# Editing a nanobody against an ABM domain-containing protein

The target is an ABM domain-containing protein from Eggerthellaceae.

Target sequence: MIKVVANHVVLESRIDEFLEAGRQMIEASSNDVGNVHYTLNKNVQRGNEFAIIEMWESQEALAAHMESDHFKKYAPLMGSMLVEEPAIDVYEEV

Starting nanobody, numbered sequentially along the chain: DVQLQASGGGSVQAGGSLRLSCVASQNTAGFYYMGWYRQVPGSQRERVALIYFDNPTYAGSVEGRFTISRDNAKNSIYLQMNNLKPEDSAVYYCRAQYLGEYWGQGTQVTVSS

Modelled complex:
Amino acid sequence: MIKVVANHVVLESRIDEFLEAGRQMIEASSNDVGNVHYTLNKNVQRGNEFAIIEMWESQEALAAHMESDHFKKYAPLMGSMLVEEPAIDVYEEV
Amino acid sequence: DVQLQASGGGSVQAGGSLRLSCVASQNTAGFYYMGWYRQVPGSQRERVALIYFDNPTYAGSVEGRFTISRDNAKNSIYLQMNNLKPEDSAVYYCRAQYLGEYWGQGTQVTVSS
């Protein structure tokens, strides 16, 4: 079981646009083979920070997701609205 | 497992140029990002340049002097370093984010006055 936390520090003026692209990404990615969980989450203290929290059955499932048309479309689009590159951490459950 | 091989370091006079290369052991098209960090002894590694898909970003201290580029056909990134200054002297490390975080071995850059 692979877990991903991808934190996004979003430009204040682009939050609504970011969330719309995020909604499309979440919908498509939740249907990817081997996806267990894929949600967009707002930081409770910093209103311009949003984390995609993901759970995948395997590294192979995560790799296939990153080759998908929706990933290639929405990841760069969402990334274009950030203060800096997303902070991406990949975990295994202990 | 991803292996990263950095090269291109060396000694140069201030105002000179160097080009660093980092080659990955596999195709880099699916990587989240790749980049260059540097470290002087006794300090934390600091970000120098990063490329997120096709979007480069730079530390303020190197912007306008350094250029990062990515060539997925060669599984590589490069750092063109122009107008080098003594404060750019450090060990430079390449980093990749894919299915985990991967670091290359360092390459030493030394800039003399």
């Amino acid at each position: 079981m692979i877990k991903v936390v991808a934190n996004h520090v979003v430009l204040e003026s682009r939050i609504d646009e970011f969330l719309e692209a995020g909604r499309q990404m979440i919908e498509a990615s939740s249907n990817d083979v081997g996806n267990v969980h894929y949600t967009l989450n707002k930081n409770v203290q910093r209103g311009n920070e949003f984390a995609i929290i993901e759970m995948w059955e395997s590294q192979e499932a995560l790799a296939a997701h990153m080759e998908s048309d929706h990933f290639k479309k929405y990841a760069p689009l969402m990334g274009s609205m950030l203060v800096e590159e997303p902070a991406i951490d990949v975990y295994e459950e202990v | 497992d991803v292996q990263l091989q950095a090269s291109g370091g060396g000694s140069v006079q201030a105002g000179g140029s160097l080009r660093l290369s980092c080659v990955a052991s596999q195709n880099t098209a699916g990587f989240y990002y790749m980049g260059w960090y540097r470290q002087v002894p006794g300090s934390q590694r600091e970000r120098v340049a990063l490329i997120y898909f096709d979007n480069p970003t730079y530390a303020g201290s190197v912007e306008g002097r350094f250029t990062i580029s990515r060539d997925n056909a060669k599984n590589s990134i490069y750092l063109q370093m122009n107008n080098l200054k003594p404060e750019d002297s450090a060990v430079y490390y390449c980093r990749a984010q894919y299915l985990g975080e991967y670091w290359g071995q360092g390459t030493q850059v030394t800039v003399s006055s």

Every structure and binding outcome here comes from computation rather than experiment.

## 1. p.Tyr98Met

With p.Tyr98Met in the binder's CDR3, binding would probably be compromised. Tyr98 rests against Met66 on a target helix, whereas the methionine variant cannot be placed reliably. A flexible chain may be a poor substitute for a broad, flat ring.

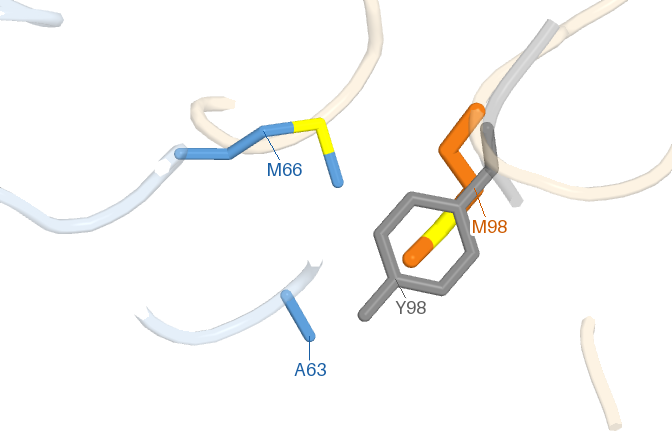
The p.Tyr98Met edit near target Ala63 and Met66, with the old side chain gray, the new one orange and target residues blue. These views use one predicted model apiece and draw its polar contacts as dashes; only those that persist from model to model count as bonds in the text.

## 2. p.Tyr52Lys

The CDR2 edit p.Tyr52Lys is expected to lower affinity. Tyr52 covers the target's Gly79 and Pro86, and with lysine the binding geometry becomes uncertain. Glycine and proline offer a surface that probably suits a ring better than a charged chain.

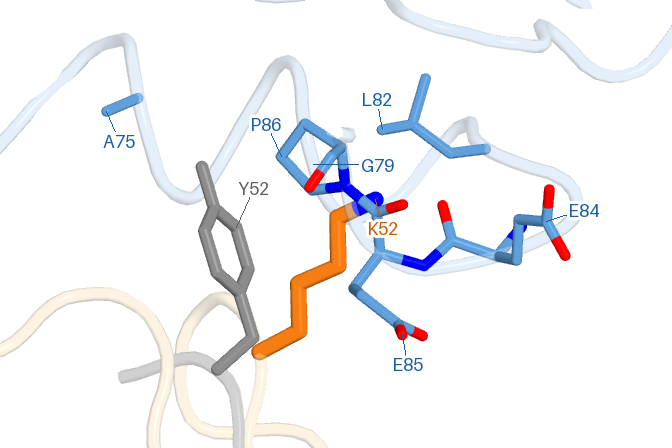
The p.Tyr52Lys variant laid onto the earlier pose, near target Gly79, Glu85 and Pro86.

## 3. p.Ala29Ser

Computationally, the binder carrying p.Ala29Ser in CDR1 compares favorably with the starting design. Ala29 has no consistent contact, while serine brushes the target's Glu67 and Lys72. A small hydroxyl plausibly suits these charged neighbors. This variant becomes the current lead.

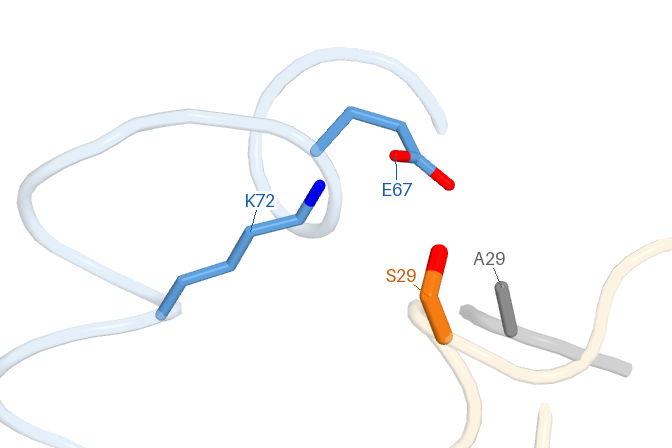
The p.Ala29Ser edit beside target Glu67 and Lys72.

## 4. p.Tyr32Phe

The predicted verdict on p.Tyr32Phe in CDR1 is reduced binding. Tyr32 nestles against the target's Met66, Phe71 and Ile88, yet removing just its hydroxyl leaves no dependable model of the complex. The polar tip may matter despite these hydrophobic partners.

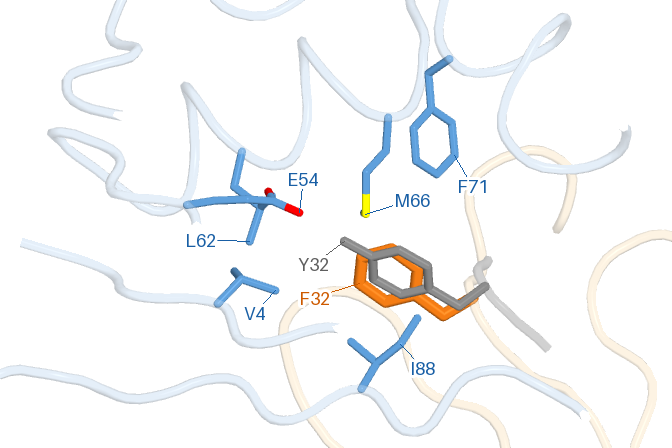
The p.Tyr32Phe edit among target Glu54, Met66, Phe71 and Ile88.

## 5. p.Tyr32Arg

According to the prediction, the p.Tyr32Arg variant binds about as well as the current lead. Arginine keeps tyrosine's contacts with target Met66, Phe71 and Ile88, although binder Thr57 loses a hydrogen bond to target Glu85. Both side chains combine a nonpolar body with a polar end, which may explain why arginine is tolerated and phenylalanine is not. The lead keeps Tyr32.

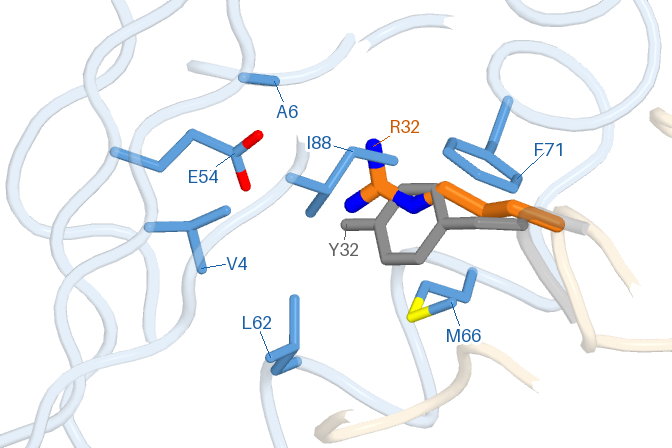
The p.Tyr32Arg edit among target Glu54, Met66, Phe71 and Ile88.

## 6. p.Tyr98Asn

If p.Tyr98Asn were made, binding would probably weaken. Tyrosine's contact with target Met66 gives way to an uncertain pose. Like methionine, asparagine lacks the ring that this contact seems to favor.

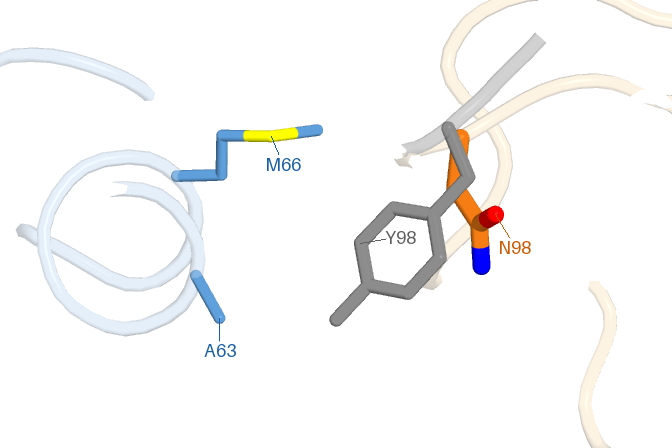
The p.Tyr98Asn edit near target Ala63 and Met66.

## 7. p.Ser29Asn

The p.Ser29Asn edit is expected to reduce affinity. Serine lightly touches target Glu67 and Lys72, but the asparagine variant has no reliable placement. Polarity alone seems insufficient, and the amide may be too large.

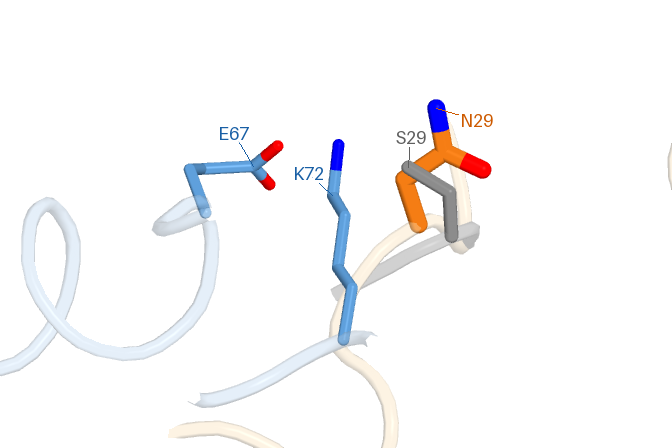
The p.Ser29Asn edit beside target Glu67 and Lys72.

## 8. p.Leu50Asn

Computationally, p.Leu50Asn in CDR2 binds less well than the current lead. Leucine leans on Glu85 in a target loop, which asparagine only grazes. Binder Thr57 also loses its hydrogen bond to that glutamate, and binder Tyr32 loses contact with target Phe71. Leucine's nonpolar bulk may help seat the wider interface.

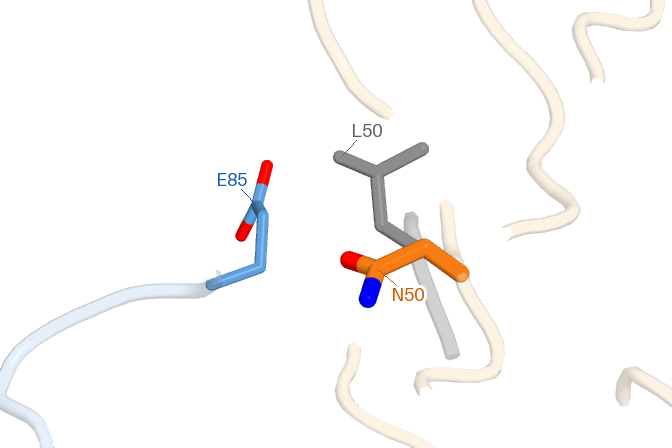
The p.Leu50Asn edit beside target Glu85.

## 9. p.Leu99Tyr

The computed verdict on p.Leu99Tyr in CDR3 is greatly reduced binding. Leu99 fits against Leu62 and Ala63 on a target helix, and with tyrosine no convincing arrangement emerges. The longer, rigid side chain may crowd this nonpolar spot.

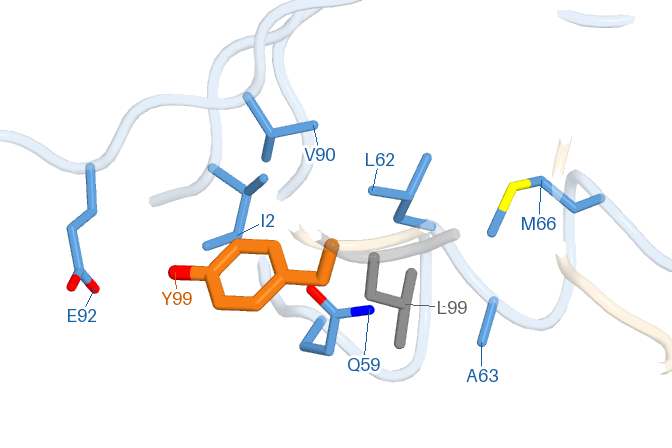
The p.Leu99Tyr edit near target Gln59, Leu62, Ala63 and Met66.

## 10. p.Gln97Phe

The p.Gln97Phe variant, edited in CDR3, is predicted to bind worse than the current lead. Gln97 lies against Ile88 on a target strand, while phenylalanine leaves the pose in doubt. A hydrophobic partner evidently does not guarantee a gain, perhaps because the ring is too wide here.

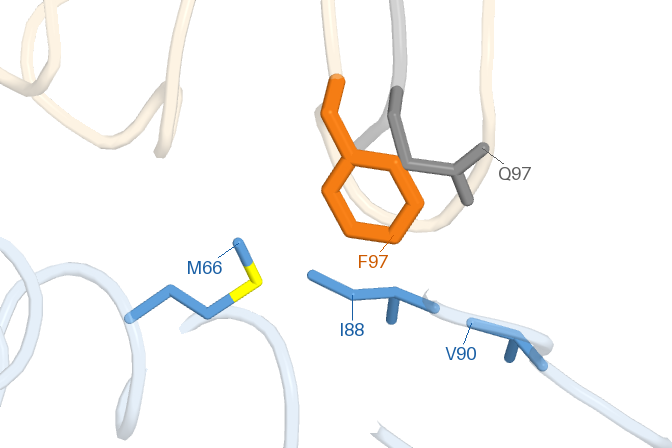
The p.Gln97Phe edit near target Met66, Ile88 and Val90.

## 11. p.Tyr52Gln

With p.Tyr52Gln, binding would probably be severely compromised. Tyrosine covers target Gly79 and Pro86, but the glutamine variant cannot be positioned with confidence. Since glutamine is neutral, the earlier setback with lysine likely reflects more than charge, and the missing ring is common to both.

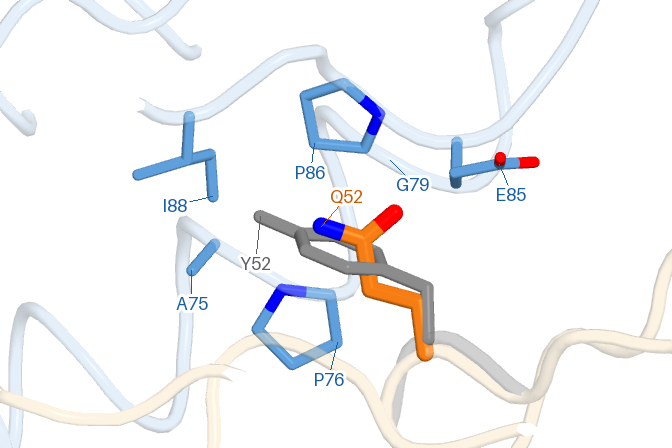
The p.Tyr52Gln variant laid onto the earlier pose, near target Pro76, Gly79 and Pro86.

## 12. p.Ser29Arg

The p.Ser29Arg edit is expected to lower affinity. Serine's light contacts with target Glu67 and Lys72 give way to an unreliable model. Arginine could in principle pair with the glutamate, but it brings like charge toward the lysine and, as with asparagine, may simply be too big.

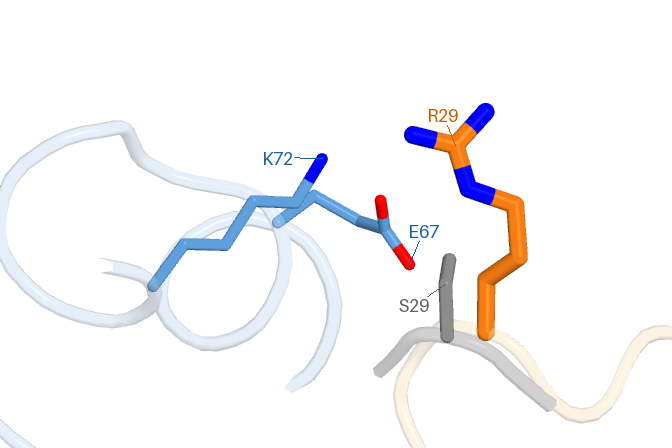
The p.Ser29Arg edit beside target Glu67 and Lys72.

## 13. p.Phe53Gln

Computationally, the binder carrying p.Phe53Gln in CDR2 binds far better than the current lead. Phenylalanine sits against target Phe71, Ala75 and Pro76, whereas glutamine only skims Lys72 and Pro76.

The gains appear in CDR1. Binder Ser29 now hydrogen-bonds to target Lys72, and the backbone of binder Gly30 to target Glu67. Binder Tyr32 trades target Met66 for Ala75, while binder Thr57 loses its bond to target Glu85. Removing the ring may let CDR1 settle more snugly against the helical surface. This variant becomes the current lead.

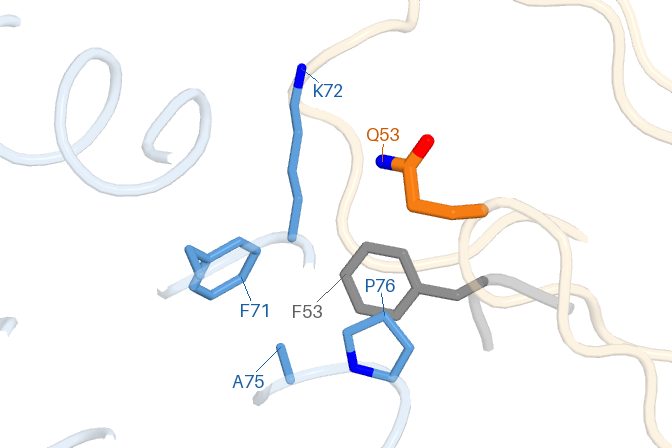
The p.Phe53Gln edit near target Phe71, Lys72, Ala75 and Pro76.

## 14. p.Tyr52Ile

The predicted verdict on p.Tyr52Ile is much weaker binding. Tyr52 now spans target Pro76, Gly79 and Pro86, and isoleucine yields no trustworthy pose. Charged, polar and aliphatic replacements have all fallen short, suggesting that tyrosine's flat shape matters.

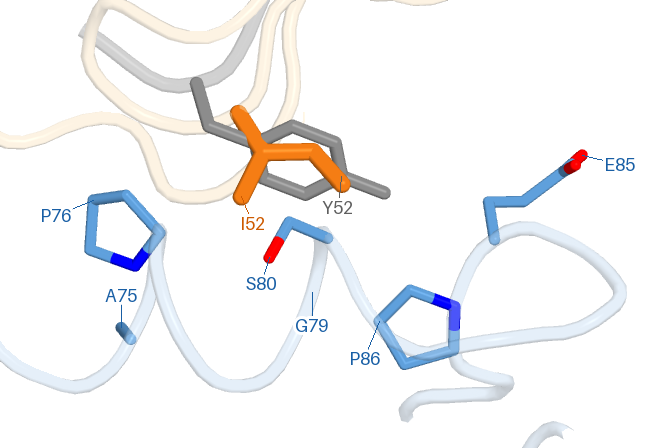
The p.Tyr52Ile variant laid onto the earlier pose, near target Pro76, Gly79 and Pro86.

## 15. p.Gly30Gln

According to the prediction, the p.Gly30Gln variant, edited in CDR1, binds far worse than the current lead. Glutamine touches target Glu67 but gives up glycine's backbone hydrogen bond to it. Binder Ser29 also loses its bonds to target Glu67 and Lys72. Glycine probably permits a close approach or loop shape that the added side chain prevents.

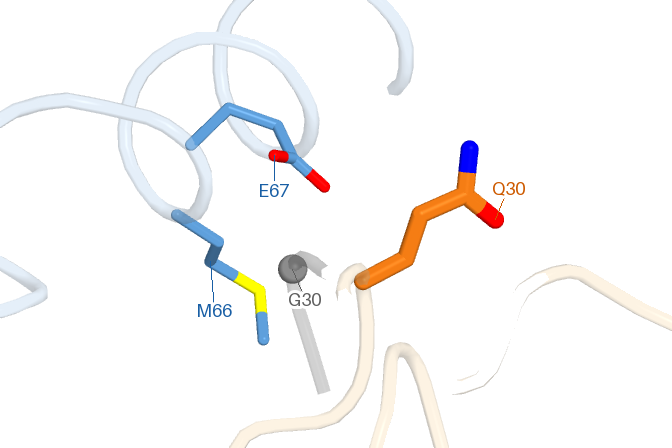
The p.Gly30Gln edit near target Met66 and Glu67.

## 16. p.Tyr98Gly

If p.Tyr98Gly were made, binding would probably suffer badly. No side chain remains to meet target Met66, and the pose is unresolved. Glycine may also loosen CDR3, though the lost ring is what all three replacements here share.

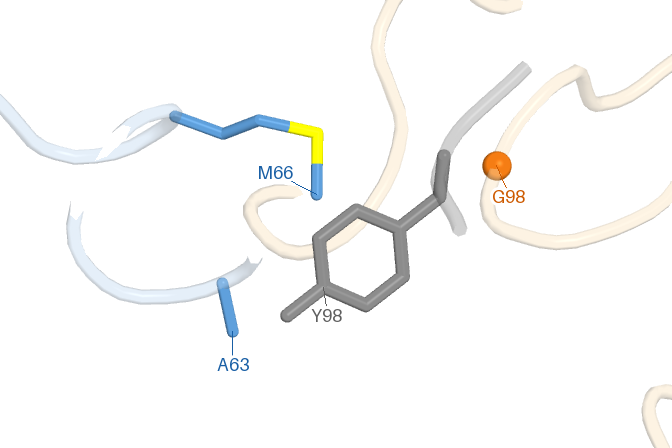
The p.Tyr98Gly edit near target Ala63 and Met66.

## 17. p.Asn55Val

The CDR2 edit p.Asn55Val is expected to raise affinity. Asparagine only grazes target Pro76 and Leu77, whereas valine sits firmly against Pro76. The binder's framework residue Tyr37 also gains contact with target Glu85. A compact nonpolar side chain plausibly matches proline's ring better than an amide does. This edit is kept.

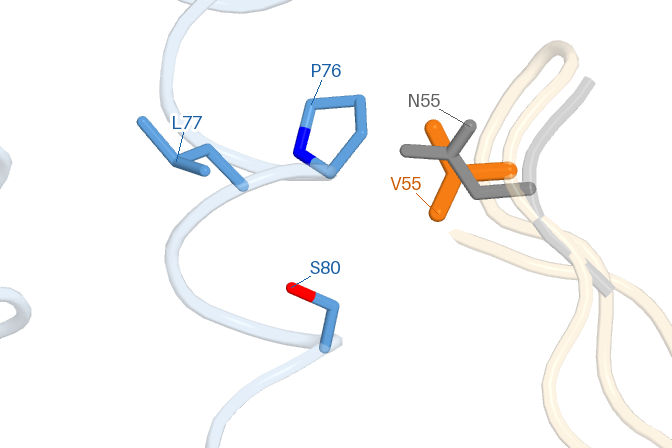
The p.Asn55Val edit near target Pro76, Leu77 and Ser80.

## The resulting design

The best design carries p.Ala29Ser, p.Phe53Gln and p.Asn55Val. It is predicted to bind far better than the starting nanobody, with moderate confidence in the modelled interface.

Its sequence: DVQLQASGGGSVQAGGSLRLSCVASQNTSGFYYMGWYRQVPGSQRERVALIYQDVPTYAGSVEGRFTISRDNAKNSIYLQMNNLKPEDSAVYYCRAQYLGEYWGQGTQVTVSS

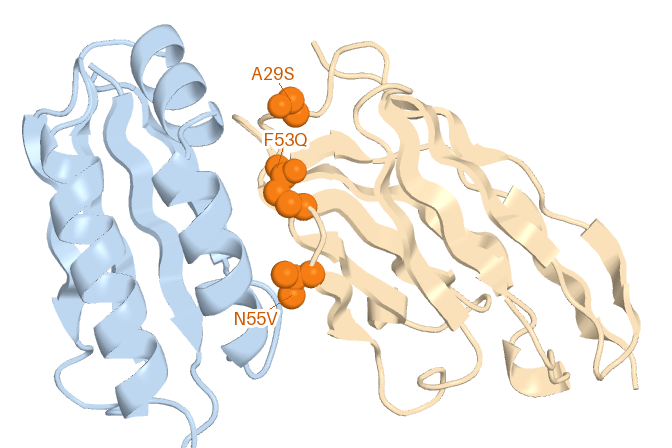
The whole final complex, with the target pale blue, the binder pale orange and side chains that differ from the start as orange spheres.

## What this target wants

At the target's charged Glu67 and Lys72, the predictions favor a small, close-fitting CDR1, with binder Ser29 and the Gly30 backbone supplying hydrogen bonds.

On the nonpolar surfaces, they favor keeping binder Tyr52 over target Pro76, Gly79 and Pro86, and binder Tyr98 against target Met66. Binder position 32, which ends up against target Phe71, Ala75, Pro86 and Ile88, seems to need a long side chain with a polar tip. Binder Leu99 suits target Gln59, Leu62 and Ala63, and binder Gln97 suits target Ile88. Beside target Pro76, the binder does best with Gln53 and Val55.

Target Glu85 meets binder Leu50 and Tyr33, a hydrogen bond from Tyr37 and a salt bridge from Arg95. Of these, only Leu50 was varied, and leucine is favored over asparagine.

The predictions argue against enlarging binder Ser29 or Gly30, removing the rings at 52 or 98, or dropping the polar tip at 32. They also disfavor the aromatics tried at 53, 97 and 99, even though each faces hydrophobic target residues.